User: How does a small binder grip a surface where greasy side chains sit among polar and charged ones? The target is the ribosome maturation factor RimM from Balneolales, and the binder is a 73-residue helical miniprotein.

Target sequence: MIKKTPPGLSELGKVVKAQGTRGGLLIEVFNPASVNELPELVYIRYPDKQWVPYRLSDVREHKSRSRNLFFVILEGISSRTEAESLRDLTLMTDQPVSAIEDEESSVAGYNVLRSDGSHIGVVSDILETPAYDILVIQAGEKQVLIPWVDQYVTDCDHTEEQVMTKNTLDLESLA

Starting binder: SRERRRRLQATIVAVYYYLGRDEDDSIEFAGDHLKDAMDEEGFSREELFRILRGAKSVSPEQLEELERYVDSL

Expert: It has to cover the nonpolar groups while offering partners to any polar groups it buries. All structures and binding changes here are computed, not measured. Each round changes the parent, the best binder so far.

User: Would G20A disrupt binding to the target?

Expert: Yes, it is predicted to weaken binding. G20, in the binder's first helix, only grazes target Q151, while alanine presses against it. Elsewhere, binder F29 loses target F71. There may be little room for a methyl group, and glycine stays.

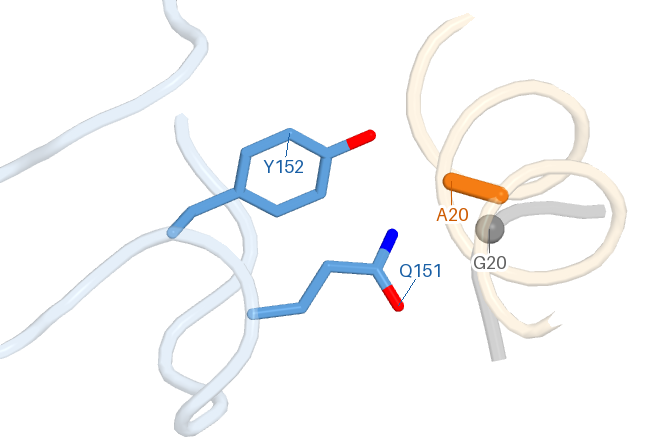
G20A beside target Q151 and Y152, with the old side chain gray, the new one orange and target residues blue. Here and below, any dashes link polar atoms that lie close in one sampled model; a bond that most other predictions lack is treated as absent in the text.

User: Is Y17H an upgrade or a downgrade?

Expert: A predicted downgrade. Y17, also in the first helix, lies against target Y132, V149, Q151 and Y152 and hydrogen-bonds to the backbone of target K63. Histidine gains target P147 and bonds to Q151 through its side chain, but loses Y152 and K63. The smaller ring probably fits less well, so the parent keeps tyrosine.

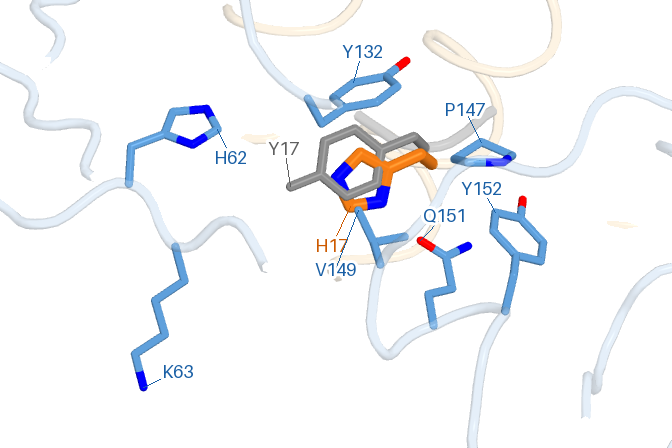
Y17H among target K63, Y132, P147, V149, Q151 and Y152.

User: What's the verdict on A55L?

Expert: Unfavourable, with weaker predicted binding. A55, in a binder loop, brushes target D170. Leucine reaches both D170 and target L174, but binder Y16 loses its own contact with L174. The extra bulk may displace a useful neighbour, and the change is dropped.

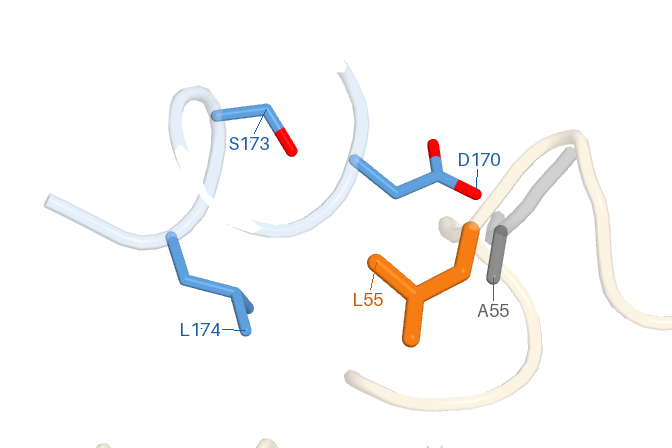
A55L near target D170, S173 and L174.

User: Should I expect M38I to leave binding intact, or change it?

Expert: Change it, for the better, in the prediction. Neither side chain at this second-helix position makes lasting contact with the target, although binder R6 gains a hydrogen bond to target Q143. The effect is presumably indirect, perhaps through the binder's own packing. M38I joins the parent.

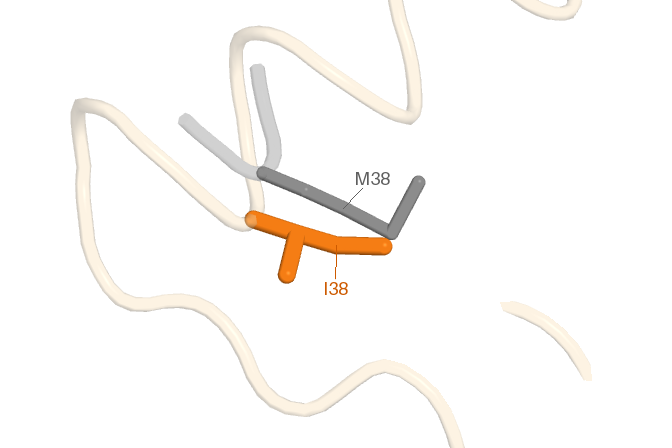
M38I, with no target residue close enough to be drawn.

User: Does Y17F tend to improve or spoil binding?

Expert: It tends to spoil predicted binding. Phenylalanine keeps tyrosine's contacts with target Y132, V149, Q151 and Y152 and adds target H62, so the contacts don't explain the loss. The hydroxyl may suit these partly polar surroundings, and tyrosine stays.

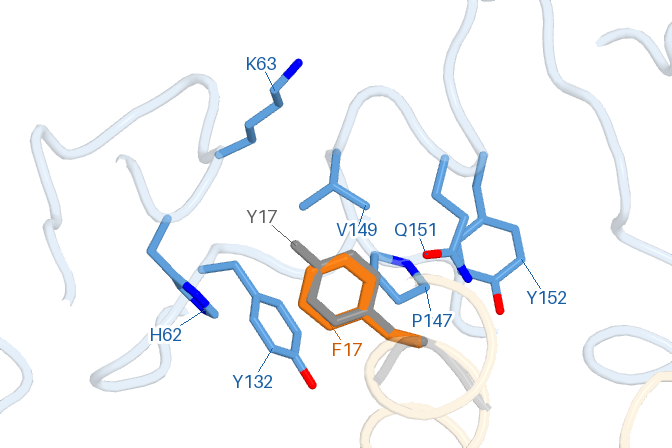
Y17F among target H62, Y132, V149, Q151 and Y152.

User: Would Y18F with D25L disrupt binding?

Expert: Yes, modelled binding weakens. The ring at binder position 18 moves from target H62 to Y132. In the following loop, D25 trades its salt bridge with target R60 for leucine contacts with R60 and target F71. Binder R6 also loses its bond to target Q143. Losing the charge pair could hurt, but neither change is isolated, and both are dropped.

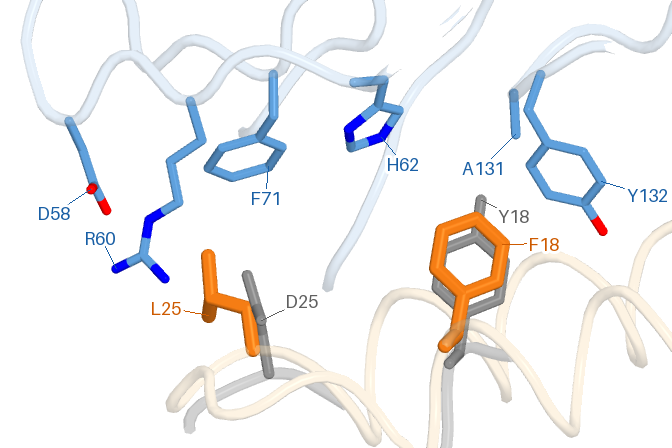
Y18F and D25L near target R60, H62, F71 and Y132.

User: Is E28S with I51L an upgrade or a downgrade?

Expert: A large predicted downgrade. In the binder's second helix, E28 rests against target G20, whereas serine makes a backbone hydrogen bond to target Q19. In the third helix, I51 skims target L174 and leucine falls away from it. These small shifts don't account for so large a loss, and neither change is kept.

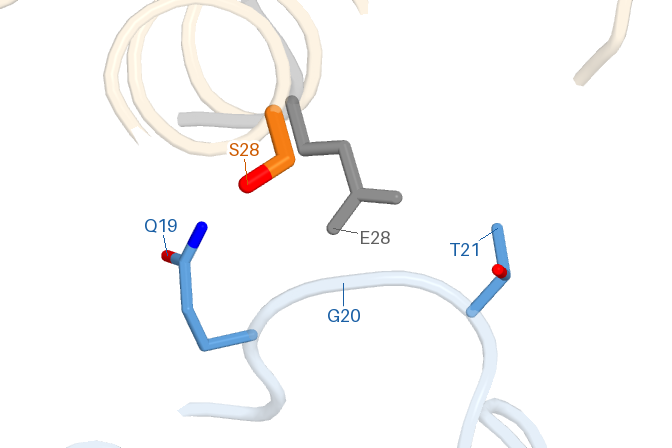
E28S near target Q19, G20 and T21.

User: What's the verdict on A14V?

Expert: Unfavourable, with binding computed to weaken. Valine turns a glancing contact with target Y132 into a firm one, but binder R6 loses its hydrogen bond to target Q143. The branched side chain may nudge the first helix out of place, so alanine stays.

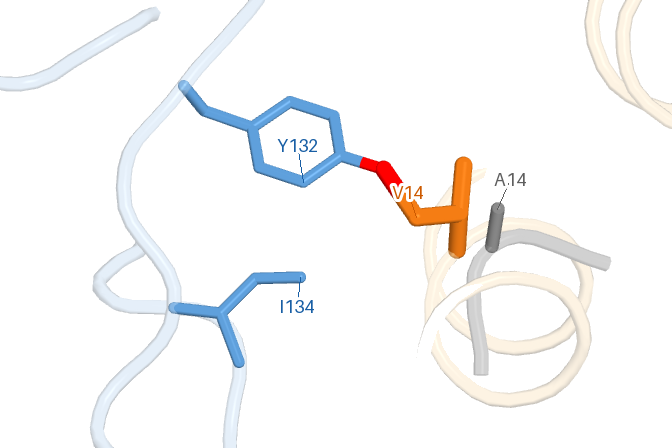
A14V beside target Y132 and I134.

User: Should I expect Q9H to leave binding intact, or change it?

Expert: Change it, much for the worse, by prediction. From the first helix, Q9 hydrogen-bonds to the backbone of target Q143 and lies across target L145 and L174. Histidine bonds to the L174 backbone instead, leaving Q143 and L145. Glutamine's slim, flexible side chain seems better at spanning this spot, and it remains.

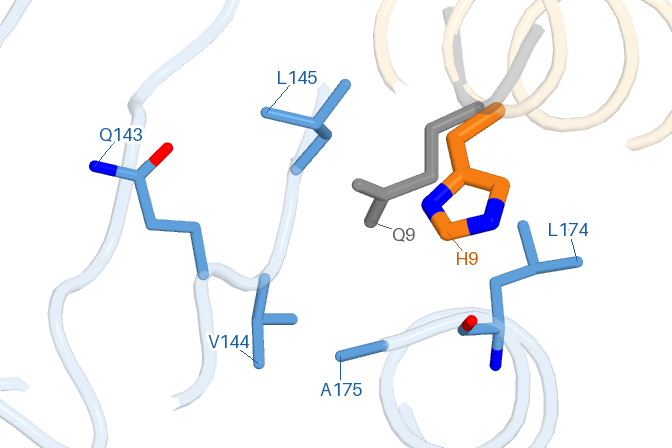
Q9H among target Q143, L145, L174 and A175.

User: Does E23D tend to improve or spoil binding?

Expert: It tends to improve it in the model. Neither acid holds a contact with the target, so the interface offers no explanation. The shorter side chain might steady this binder loop. E23D is carried forward alongside M38I.

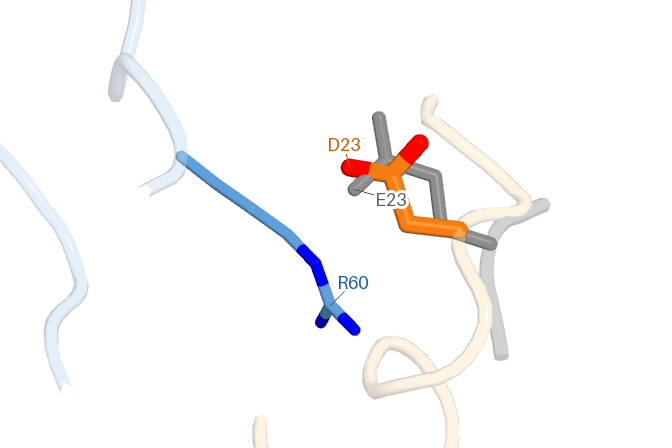
E23D with target R60 nearby.

User: Would I12A disrupt binding?

Expert: Yes, predicted binding falls sharply. Both side chains meet target L174 from the first helix, but alanine offers far less nonpolar surface. Covering that leucine probably takes some bulk, so the parent retains isoleucine.

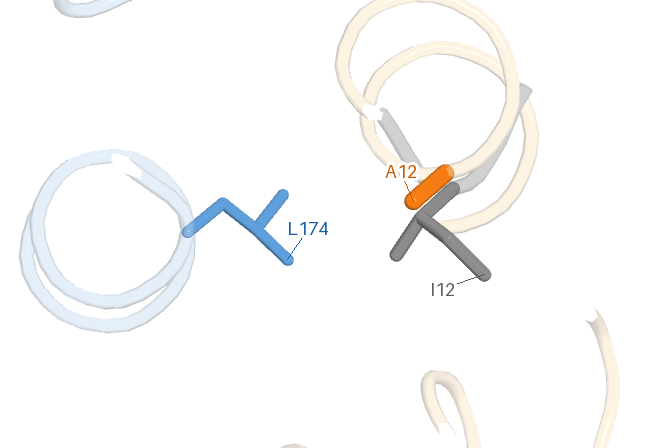
I12A against target L174.

User: Is A10I with F29M an upgrade or a downgrade?

Expert: A predicted upgrade. Binder A10 only skims target I134 and L145, while isoleucine settles against I134. In the second helix, methionine gives up F29's contacts with target Q19 and F71. The new nonpolar pairing is a plausible benefit, though the credit can't be divided. Both changes enter the parent.

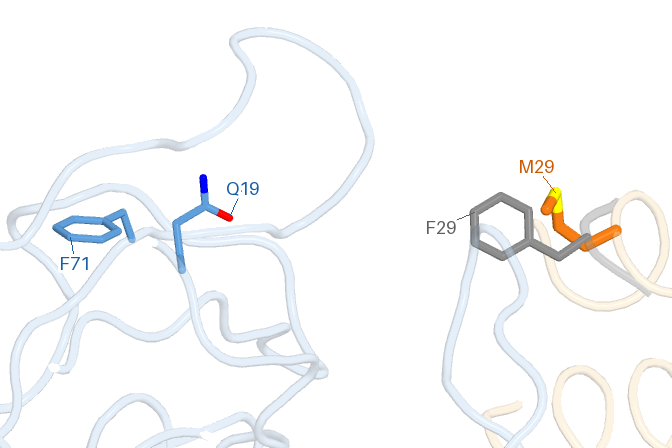
F29M near target Q19 and F71.

User: What's the verdict on Y18E with A55Y?

Expert: Strongly unfavourable for predicted binding. Binder position 18 swaps a faint contact with target A131 for one with Y132, and tyrosine at 55 reaches target L174. Meanwhile, binder Y16 and Y17 lose their backbone bonds to target Q151, and binder R6 leaves target L145. Bulk at 55 may again intrude, but the new charge could also matter. Neither is kept.

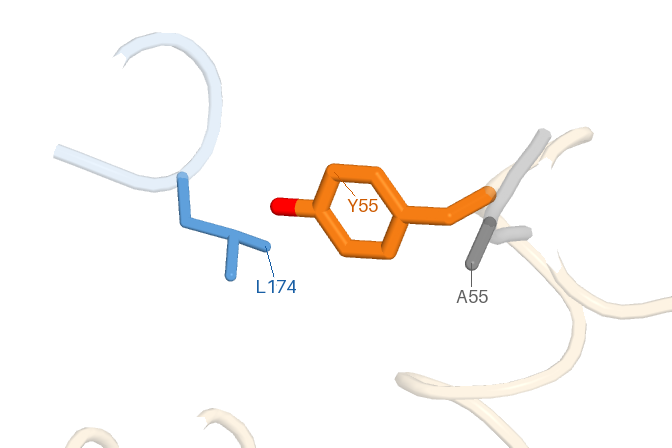
A55Y beside target L174, with the old binder laid onto the new pose.

User: Should I expect Q9R with G20A to leave binding intact, or change it?

Expert: Change it, with a large predicted loss. Arginine preserves the bond to the target's Q143 backbone and the contact with L174 but, like histidine, loses L145. Alanine at 20 only grazes target Q151, as glycine does. Binder R6 also leaves L145, and binder Y16 loses its bond to Q151. G20A is unfavourable alone in an earlier parent, so arginine's share is uncertain. Both are dropped.

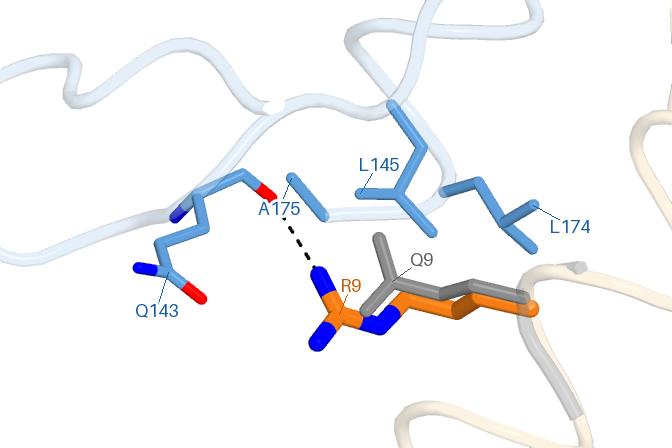
Q9R near target Q143, L145 and L174, with the old binder laid onto the new pose.

User: Does R21K tend to improve or spoil binding?

Expert: It seems to do neither in the prediction. At the end of the first helix, arginine brushes target Q151, while lysine bonds to it through its backbone. Binder R5 also gains a bond to the backbone of target L174. The added hydrogen bonds bring no clear advantage, and the parent stands.

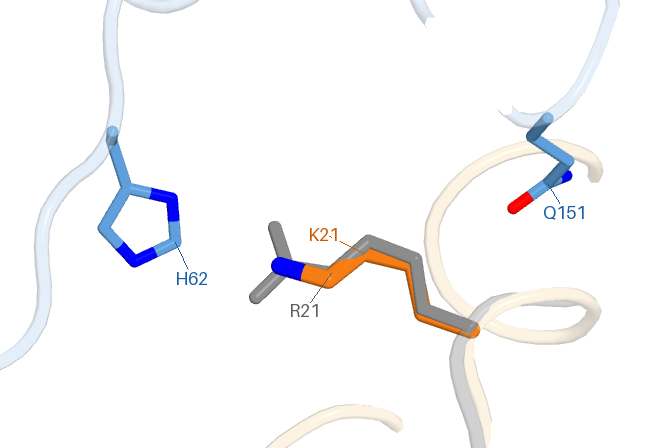
R21K near target H62 and Q151, with the old binder laid onto the new pose.

User: Would Y17S with S57Y disrupt binding?

Expert: Yes, severely, according to the model. Serine at 17 meets target P147 but abandons Y132 and V149. Tyrosine at loop position 57 reaches target N167 and keeps the backbone bond to target D170, but loses serine's side-chain bond to it. Binder R6 and Y16 lose contacts too. Either change could be costly, and neither stays.

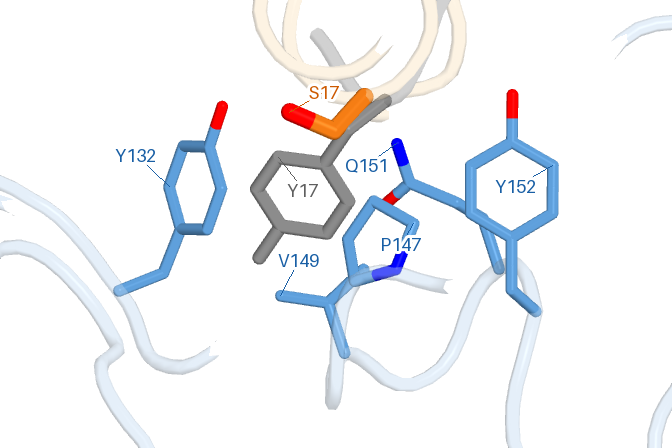
Y17S among target Y132, P147, V149 and Q151, with the old binder laid onto the new pose.

User: Is R6Y with Y17R an upgrade or a downgrade?

Expert: A steep predicted downgrade. Binder R6 lies along target L127 and L145 and hydrogen-bonds to target Q143, whereas tyrosine keeps only L145. Arginine at 17 still reaches target Y132, V149 and Q151, but brings a charge in place of a ring. Both may contribute, and both are discarded.

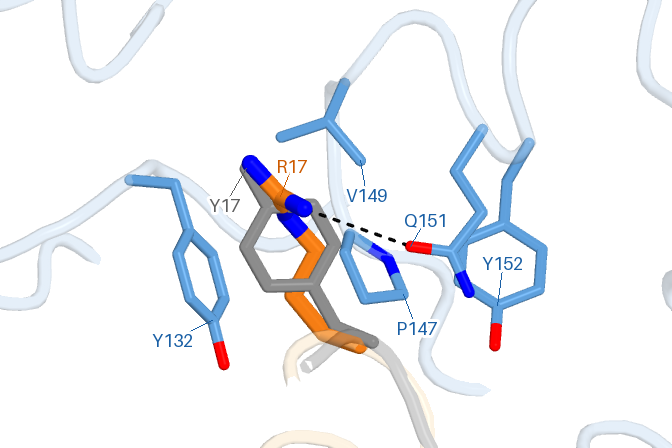
Y17R among target Y132, V149 and Q151, with the old binder laid onto the new pose.

User: What's the verdict on V13T?

Expert: Neutral, with predicted binding about the same. Threonine is branched like valine and keeps its contacts with target P147 and L171, suggesting that shape matters more here than a purely nonpolar surface. The parent keeps valine.

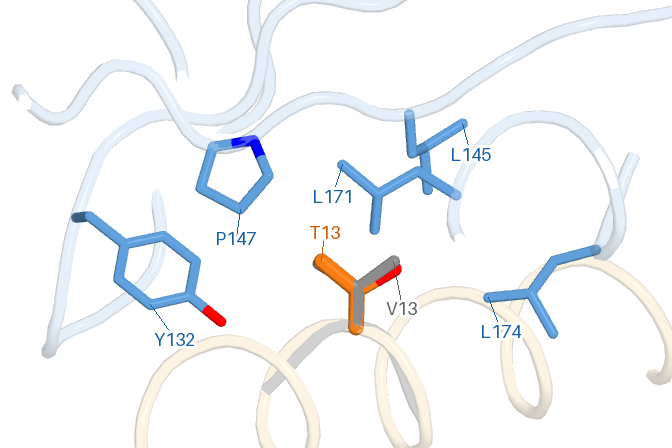
V13T near target L145, P147 and L171, with the old binder laid onto the new pose.

User: Which design comes out best overall?

Expert: The one carrying A10I, E23D, F29M and M38I. It is predicted to bind far better than the start, with a confidently modelled interface.

Final binder: SRERRRRLQITIVAVYYYLGRDDDDSIEMAGDHLKDAIDEEGFSREELFRILRGAKSVSPEQLEELERYVDSL

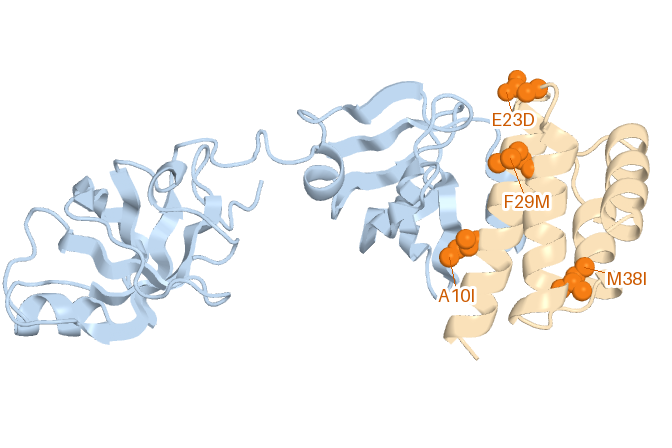
The final complex, with the target pale blue, the binder pale orange and side chains that differ from the start as orange spheres.

User: So what does this target want from a binder?

Expert: The predictions favour a first helix that combines nonpolar cover with hydrogen bonds at its edges. They favour glutamine at binder position 9, spanning target Q143, L145 and L174, and a bulky aliphatic side chain at 12, over L174. Position 13 takes a small branched residue against target P147 and L171. At 17, against target Y132 and V149, tyrosine beats even phenylalanine.

Binder R6 covers target L127 and L145 and bonds to Q143, I10 meets target I134, and S57 bonds to target D170, although these positions are only varied in pairs. Binder Y16 and K56, never varied, add backbone bonds to target Q151 and D170, respectively.

The predictions discourage shrinking binder position 12, replacing Q9 or Y17, and adding bulk at 14, 20 or 55, where closer contact comes with losses elsewhere. They also reward some changes away from the interface, as at 23 and 38.